What makes a minibinder better against arylmalonate decarboxylase?

The target is arylmalonate decarboxylase, a bacterial enzyme, and the binder is a small helical protein of 68 residues.

Target sequence: MNGKGIFNEDMYGSRAKIGLVYIASSWVMEPEFYEMSPNGVITCTSRVALPDDVSADSVAEVGRRAVDAAAVLAEAPLDVITLGCTSGSFIKGAGYDRQLIENMKKASGGIPCSTTSSAFIRALEAIGAKKIAVLTPYVEEVNDKAKSFLNDMGYEVTNFIGMGLIKDHDIDNVPLEKVYELAKKANTDDADALFIACTGLKTIPIIEALEKELEKPVITAIQATFWDCLRIAGVEDKIKGYGVLFDY

Starting binder sequence: NKAVENRNQFRLNPAKDLFEIRIFRLKKKIGAENFTEEDFKALEKLYKADLAEVQRKYEADKAEAAAQ

Computed backbone of the complex, before any changes:
Amino acid sequence: MNGKGIFNEDMYGSRAKIGLVYIASSWVMEPEFYEMSPNGVITCTSRVALPDDVSADSVAEVGRRAVDAAAVLAEAPLDVITLGCTSGSFIKGAGYDRQLIENMKKASGGIPCSTTSSAFIRALEAIGAKKIAVLTPYVEEVNDKAKSFLNDMGYEVTNFIGMGLIKDHDIDNVPLEKVYELAKKANTDDADALFIACTGLKTIPIIEALEKELEKPVITAIQATFWDCLRIAGVEDKIKGYGVLFDY
Amino acid sequence: NKAVENRNQFRLNPAKDLFEIRIFRLKKKIGAENFTEEDFKALEKLYKADLAEVQRKYEADKAEAAAQ
């Protein structure tokens, strides 16, 4: 594939094509995926509108739209399709992601699927974390459900900081400096890792610096989703600059 | 323990997924019409090894929970 000069086709996904179902009102995940992509890996995005509220009904609607988006993405020969959203699993519980993944896979004609929620749990498992410090952009109602979800999966939450934000535009506009400062405040000495939630929160430029300062792995929602997509697609690259997760 | 059981189920799901992923990737590589029963059995052997590992982790988690 390489070594063809002007006929090299790595920019067209010679190694892998990722399908991303993303929230239409957010713009952070796509450029972060682009930045982390090794040569030959590309992402195709289908964007879905999100209902205004975070309820069982609105989460079910996002799930239906994600299934429809997976069918559309499957028009291309993709290697994996992922839903870039965490809040559904927090609201509906641990089993919800599994059903959604199966429905997306069926709608896509058998393309492997994942979600950000399944991805970050796999990331935490891969690094052997048990005690985690958590930073989210969310309000307390969502954070309480996120904490319950993590506890139900066997993780001890050592500390939890939420930013109290509701609107995607407010979350997407949080400056990196604030994410960095709050991540340090969320950390506790006894945490095995720090988890930074949400696929609308800017994170990947600061992961390595946070890991160096905190002396522990940092897992972000976008980072974990991309890592999971790479591994599902059979791309085993240990990409540098975005945290120790990519060594797994 | 609910967390132990949830974690076991969460590990079983990726093992099954990996089996199906390997089938998908091989069919994409060689063409679905060229995928054989021998290919399936080889991938199934890997799946059984993955399940054995999930079982070992489950037993370890149960032992850890009982020690607490």

Every structure described here, and every effect on binding, is computed rather than measured in an experiment.

Can you tell me whether predicted binding gets worse or better with the Lys28 to Arg variant? Lys28 sits on the binder's first helix. In the starting design, our first parent, it hydrogen-bonds to the backbone of the target's Pro77, packs against that residue, and forms a salt bridge with the target's Asp79.

Prediction: most likely neither. Arg28 keeps all of these contacts and adds a hydrogen bond to the backbone of the target's Leu78. Both side chains are long and positively charged, which probably explains why the exchange is so even. The parent stays as it was.

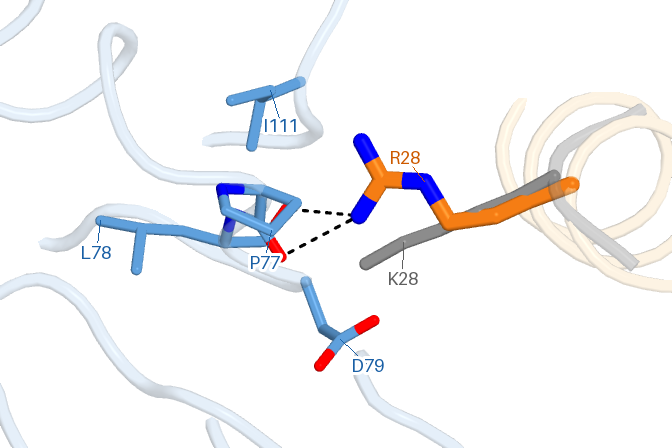
Lys28 to Arg, with the old side chain in gray, the new one in orange, and the target's Pro77, Leu78, Asp79 and Ile111 in blue. Only one of the repeated predictions is pictured each time, with dashes for its possible hydrogen bonds; the text counts only contacts that most of the models share.

How would you describe the impact of Glu20 to Asn plus Lys28 to Leu on predicted binding? Both residues are on the first helix. Glu20 forms a salt bridge with the target's Lys105, though it also lies near the target's Glu102, a like charge. Lys28 holds the loop at the target's Pro77 and Asp79.

Prediction: strongly negative. The model no longer settles on a reliable arrangement, so there are no new contacts to read. Neither Asn nor Leu carries a charge, so a likely factor is the loss of both salt bridges. The two substitutions come together, and their shares can't be separated. The parent is kept.

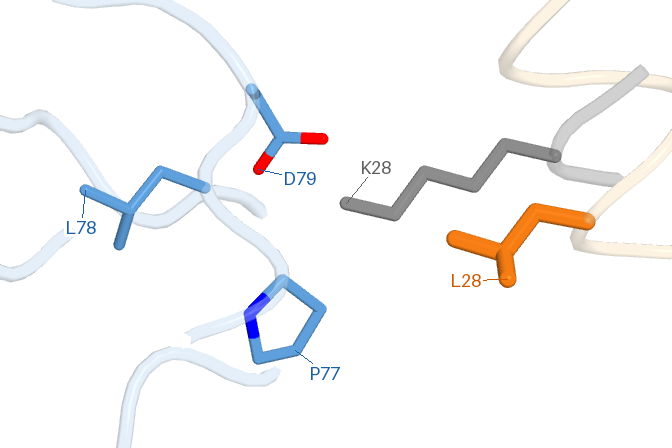
Lys28 to Leu, shown with the target's Pro77, Leu78 and Asp79.

If we make Lys2 to Tyr, do we lose predicted affinity? Lys2 is near the start of the first helix, where it forms a salt bridge with the target's Asp152.

Prediction: no, affinity is kept. Tyr2 gives up the salt bridge but still packs against Asp152. The even result suggests that this charge pair contributes little. The variant is no improvement, so the parent remains.

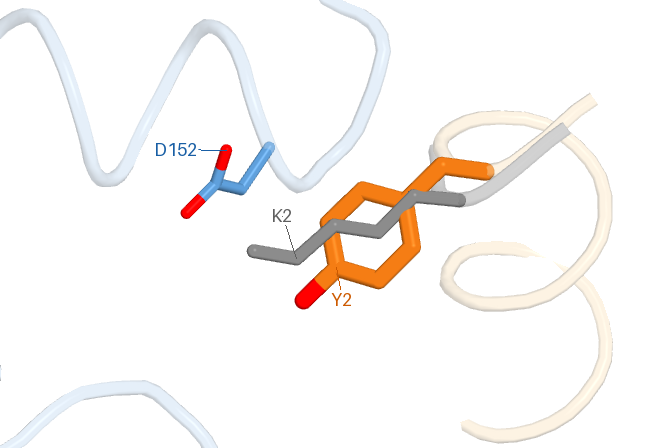
Lys2 to Tyr, shown with the target's Asp152.

Is predicted binding impaired by Ile21 to Phe? Ile21 lies midway along the first helix and packs against the target's Pro112, in a loop, and Ile232, in a helix.

Prediction: yes, severely. The model finds no dependable placement for this variant. Phe is just as greasy as Ile but larger, so the likeliest problem is a lack of room. The parent carries on unchanged.

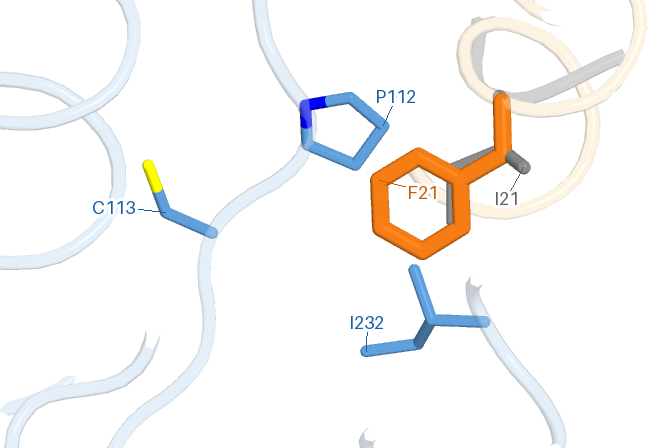
Ile21 to Phe, shown with the target's Pro112, Cys113 and Ile232.

Would Phe10 to Trp, Asp17 to Arg and Arg25 to Thr together disrupt predicted binding to the target? All three are on the first helix. Phe10 packs against the target's Ser118, Ile121, Arg122 and Met153. Asp17 forms a salt bridge with the target's Arg98, close to the like-charged Glu102. Arg25 packs against the target's Gly234.

Prediction: yes, binding is badly disrupted, and the predicted complex is no longer trustworthy. One plausible contributor is charge, since Arg17 would face the target's Arg98 with the same sign. The test can't say how much each substitution matters. The parent stands.

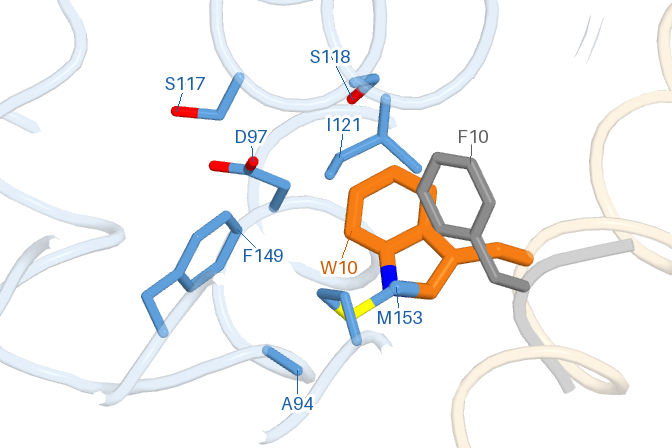
Phe10 to Trp, shown with the target's Ala94, Asp97, Ser117, Ser118, Ile121, Phe149 and Met153.

Is the Lys2 to Met variant worse at predicted binding than the parent? Lys2 is again the residue in a salt bridge with the target's Asp152.

Prediction: no, they're comparable. Met2 makes no lasting contact with the target at all. As with Tyr, losing the charge pair costs nothing noticeable, so position 2 appears to be tolerant. Nothing is carried forward.

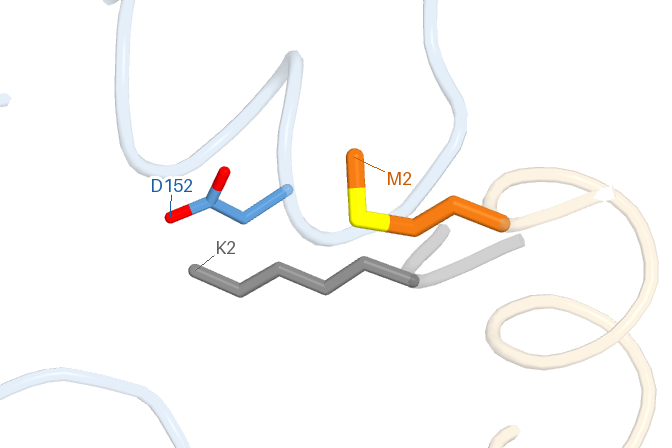
Lys2 to Met, shown with the target's Asp152.

Does predicted binding get worse or better with the Ile21 to Thr variant? Ile21 still packs against the target's Pro112 and Ile232, and Thr is a smaller, more polar side chain.

Prediction: better, most likely. Thr21 touches the same two residues, and elsewhere the binder's Arg7 now also packs against the target's Met153. The contacts alone don't fully explain the gain, but together with the Phe result it suggests that a compact side chain suits this spot. This variant becomes the new parent.

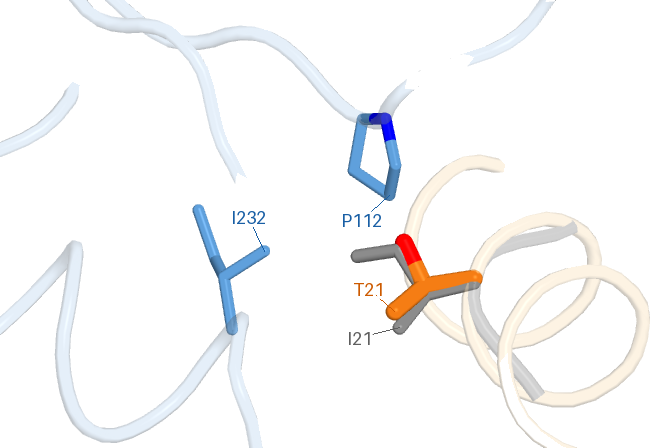
Ile21 to Thr, shown with the target's Pro112 and Ile232.

How would you describe the impact of Asp17 to Glu plus Arg25 to His on predicted binding? Asp17 holds the target's Arg98 in a salt bridge. In this parent, Arg25 hydrogen-bonds to the backbone of the target's Ile232 and packs against Gly234.

Prediction: negative. Glu17 loses the salt bridge and only grazes the target's Ile101 and Arg122. His25 finds other partners, with a hydrogen bond to the backbone of the target's Asp79 and packing against Ala233. The missing charge pair with Arg98 is a reasonable suspect, though the His substitution may share the blame. The parent with Thr21 stays.

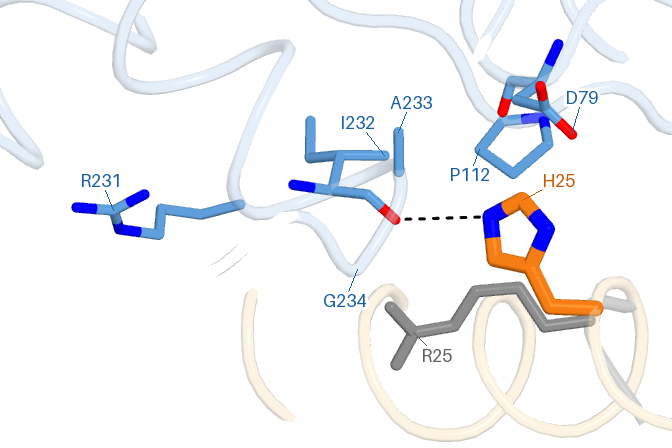
Arg25 to His, shown with the target's Asp79, Pro112, Arg231, Ile232, Ala233 and Gly234.

If we make Arg7 to Ala and Glu20 to Asp, do we lose predicted affinity? Arg7, on the first helix, is busy: it forms a salt bridge with the target's Glu125, hydrogen-bonds to the backbone of Met153 and to Tyr155, and packs against Met153. Glu20 forms its salt bridge with the target's Lys105.

Prediction: yes, affinity falls. Asp20 keeps the salt bridge with Lys105, while Ala7 has no lasting contact with the target. Ala is small and uncharged, so it can't replace what Arg7 does, and this probably accounts for much of the drop. Two further contacts also vanish: Phe10 with the target's Ser118, and Glu64 with its Lys130. The parent is retained.

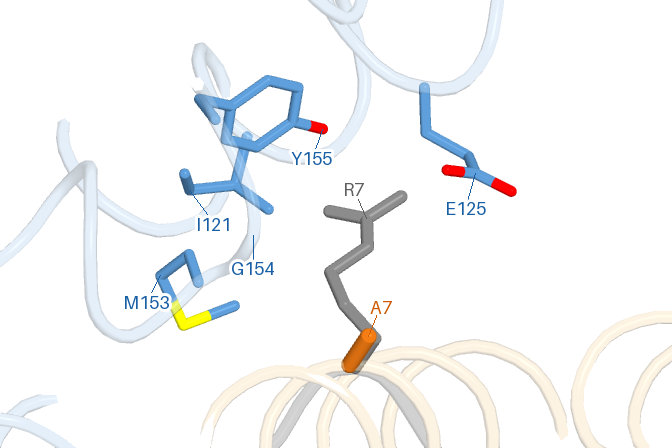
Arg7 to Ala, shown with the target's Ile121, Glu125, Met153, Gly154 and Tyr155.

Is predicted binding impaired by Glu38 to Ala? Glu38 is on the binder's second helix and has no lasting contact with the target.

Prediction: no, it's preserved. Ala38 doesn't reach the target either, so an unchanged result is what one would expect. The parent stays in place.

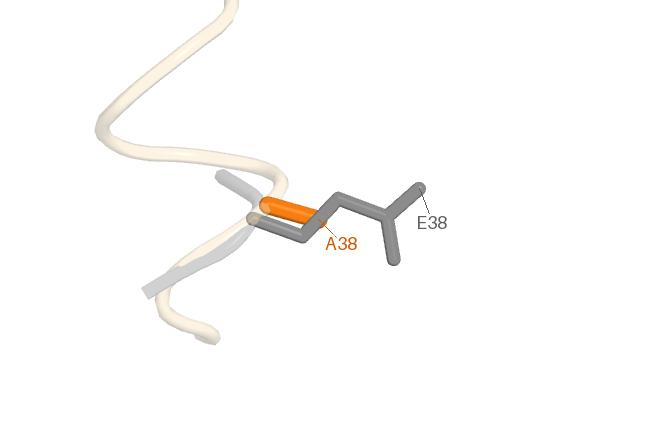
Glu38 to Ala, with no target residue close enough to be drawn.

Would Phe10 to Glu and Leu43 to Phe together disrupt predicted binding? Phe10 packs against the target's Ser118, Ile121, Arg122 and Met153. Leu43, on the second helix, doesn't touch the target.

Prediction: no, they enhance binding. Glu10 keeps only Ile121 and Met153, and Phe43 is as far from the target as Leu43 was. Elsewhere, Lys28 now packs against the target's Pro77. These contacts don't explain the improvement, and the pair can't show which substitution is responsible. Both are carried into the new parent.

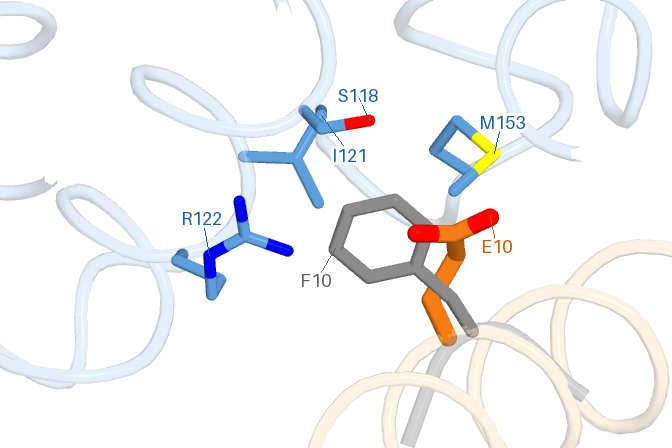
Phe10 to Glu, shown with the target's Ser118, Ile121, Arg122 and Met153.

Is the Arg11 to Gln variant worse at predicted binding than the parent? Arg11, on the first helix, forms a salt bridge with the target's Glu125.

Prediction: yes, worse. Gln11 still reaches Glu125, but with a hydrogen bond in place of the salt bridge. Gln is polar but uncharged, so the likely cost is the lost attraction between opposite charges. The parent keeps Arg11.

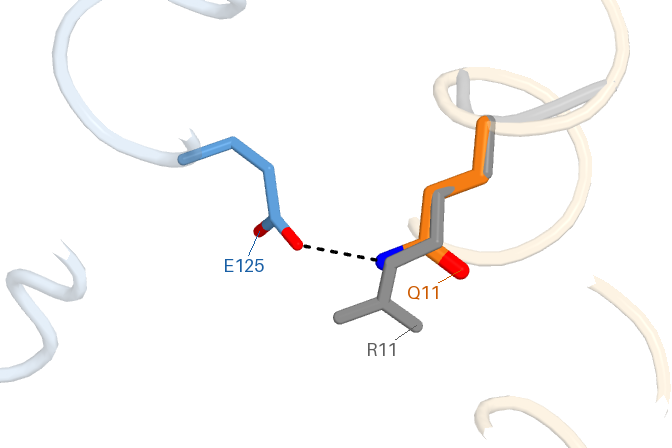
Arg11 to Gln, shown with the target's Glu125.

Does predicted binding get worse or better with the Asn6 to Tyr plus Phe24 to Leu variant? Asn6 hydrogen-bonds to the backbone of the target's Asp152 and packs against Asp152 and Met153. Phe24, further along the same helix, packs against the target's loop at Gly110, Ile111 and Pro112.

Prediction: much worse, most likely. The modelled complex loses its definition, so the new side chains can't be placed with any certainty. Leu is smaller than Phe and lacks its aromatic ring, so it may cover the loop less well, but Tyr6 could be equally at fault. The parent holds.

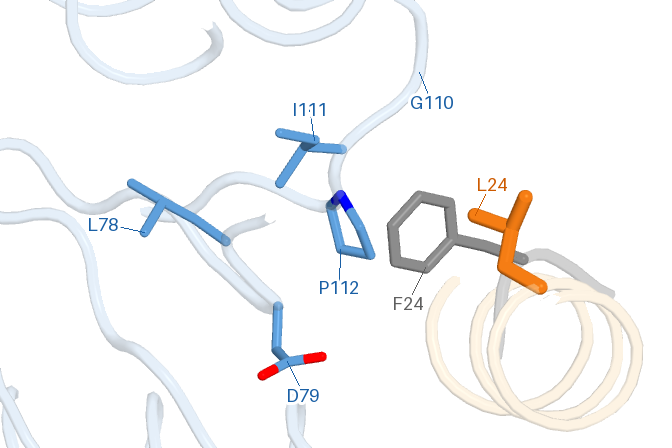
Phe24 to Leu, shown with the target's Leu78, Asp79, Gly110, Ile111 and Pro112.

How would you describe the impact of Arg7 to Tyr, Asn13 to Trp and Asp17 to Glu on predicted binding? Arg7 pairs with the target's Glu125 and packs against Tyr155, Asn13 packs against Arg98, and Asp17 forms a salt bridge with Arg98.

Prediction: strongly negative. Trp13 does gain contacts, packing against the target's Arg98 and Ile101 and hydrogen-bonding to Glu102. Glu17 switches its salt bridge to Lys105, and Arg25 adds packing against Ala233. But Tyr7 has no lasting contact, and Lys2 and Asn6 lose their contacts with Asp152. The likeliest reading is that the new contacts don't make up for the lost charge pairs with Glu125 and Arg98, though the three effects can't be separated. The parent is unchanged.

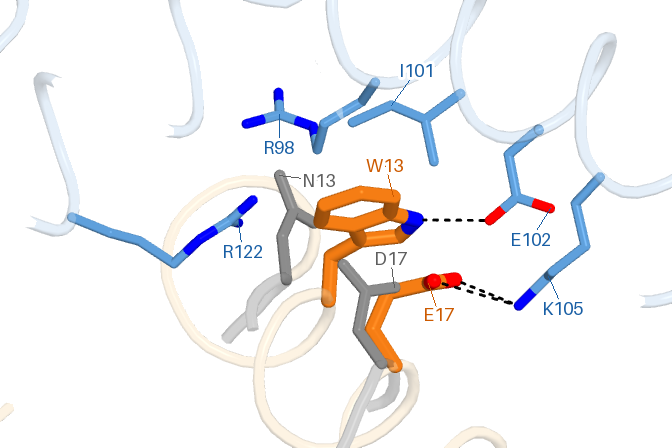
Asn13 to Trp and Asp17 to Glu, shown with the target's Arg98, Ile101, Glu102, Lys105 and Arg122.

If we make Glu10 to Phe, Asn13 to Asp and Pro14 to Ser, do we lose predicted affinity? Glu10 packs against the target's Ile121 and Met153, Asn13 against Arg98, and Pro14 against Arg122. The first substitution restores the original Phe10.

Prediction: no, we gain it. Phe10 again covers Ser118, Ile121, Arg122 and Met153. Asp13 still packs against Arg98 and adds a salt bridge, and Ser14 hydrogen-bonds to Arg122. Arg7 gains a hydrogen bond to the backbone of Met153 and Arg25 packs against Ala233, while Asn6 loses its packing against Asp152. Asp13's negative charge suits the positive Arg98, which may help, but no single substitution can claim the gain. All three enter the new parent.

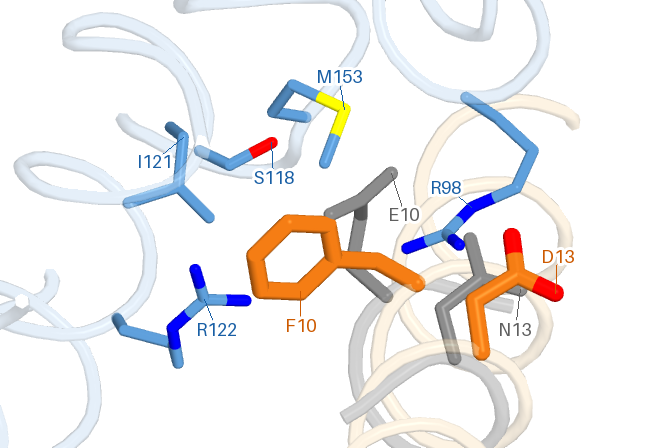
Glu10 to Phe and Asn13 to Asp, shown with the target's Arg98, Ser118, Ile121, Arg122 and Met153.

Is predicted binding impaired by Arg7 to Glu plus Phe24 to Lys? Arg7 has its salt bridge with the target's Glu125, its hydrogen bond to the backbone of Met153, and packing against Met153 and Tyr155. Phe24 packs against Gly110, Ile111 and Pro112.

Prediction: yes, heavily impaired. No believable binding arrangement emerges. Glu7 would bring a negative charge towards the target's negative Glu125, a probable source of trouble, but Lys24 may contribute as well. The parent is kept.

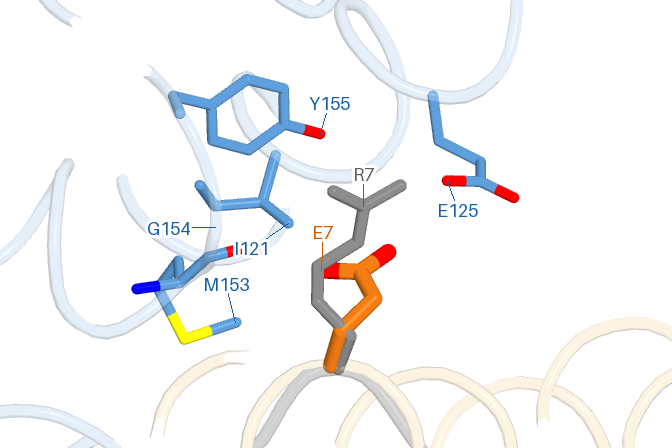
Arg7 to Glu, with the variant laid onto the earlier design's pose and the target's Ile121, Glu125, Met153, Gly154 and Tyr155 shown.

The best design overall is therefore the one that gained Phe10, Asp13 and Ser14 on top of Thr21 and Phe43. It is predicted to bind far better than the starting design, with a confidently modelled interface. It differs from the start at four positions: 13, 14, 21 and 43.

Final binder sequence: NKAVENRNQFRLDSAKDLFETRIFRLKKKIGAENFTEEDFKAFEKLYKADLAEVQRKYEADKAEAAAQ

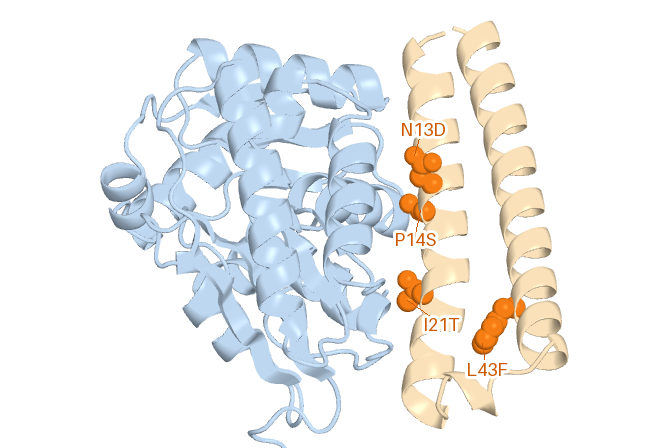
The whole final complex, with the target in pale blue, the binder in pale orange, and the side chains that differ from the start as orange spheres.

What does this target want from a binder? The predictions favor a first helix that matches its charges and leaves room where space seems short. At positions 7 and 11, they favor Arg facing the target's Glu125. Gln at 11 is worse on its own, and Ala, Tyr and Glu at 7 all appear in losing variants, though always with other substitutions. Near the target's Arg98, they favor acids: Asp at 17, where the longer Glu loses that salt bridge both times, and probably Asp at 13. An acid at 20 can pair with the target's Lys105.

Position 21 gives the clearest lesson on size, because each substitution there was tested alone: Thr is favored over Ile, and Phe is to be avoided. Position 24 probably wants Phe against the loop at Gly110 to Pro112, since Leu and Lys both feature in large losses, again in company. At 28, Lys and Arg serve equally well beside Pro77 and Asp79, while Leu belongs to a failing pair.

Some positions stay open. Phe and Glu at 10 each arrive in an improved combination, so the preference there is unsettled. Ser14 and Phe43 also come with companions, and their own value is unknown. Positions 2 and 38 tolerate the changes tried, which makes them poor places to look for large predicted gains.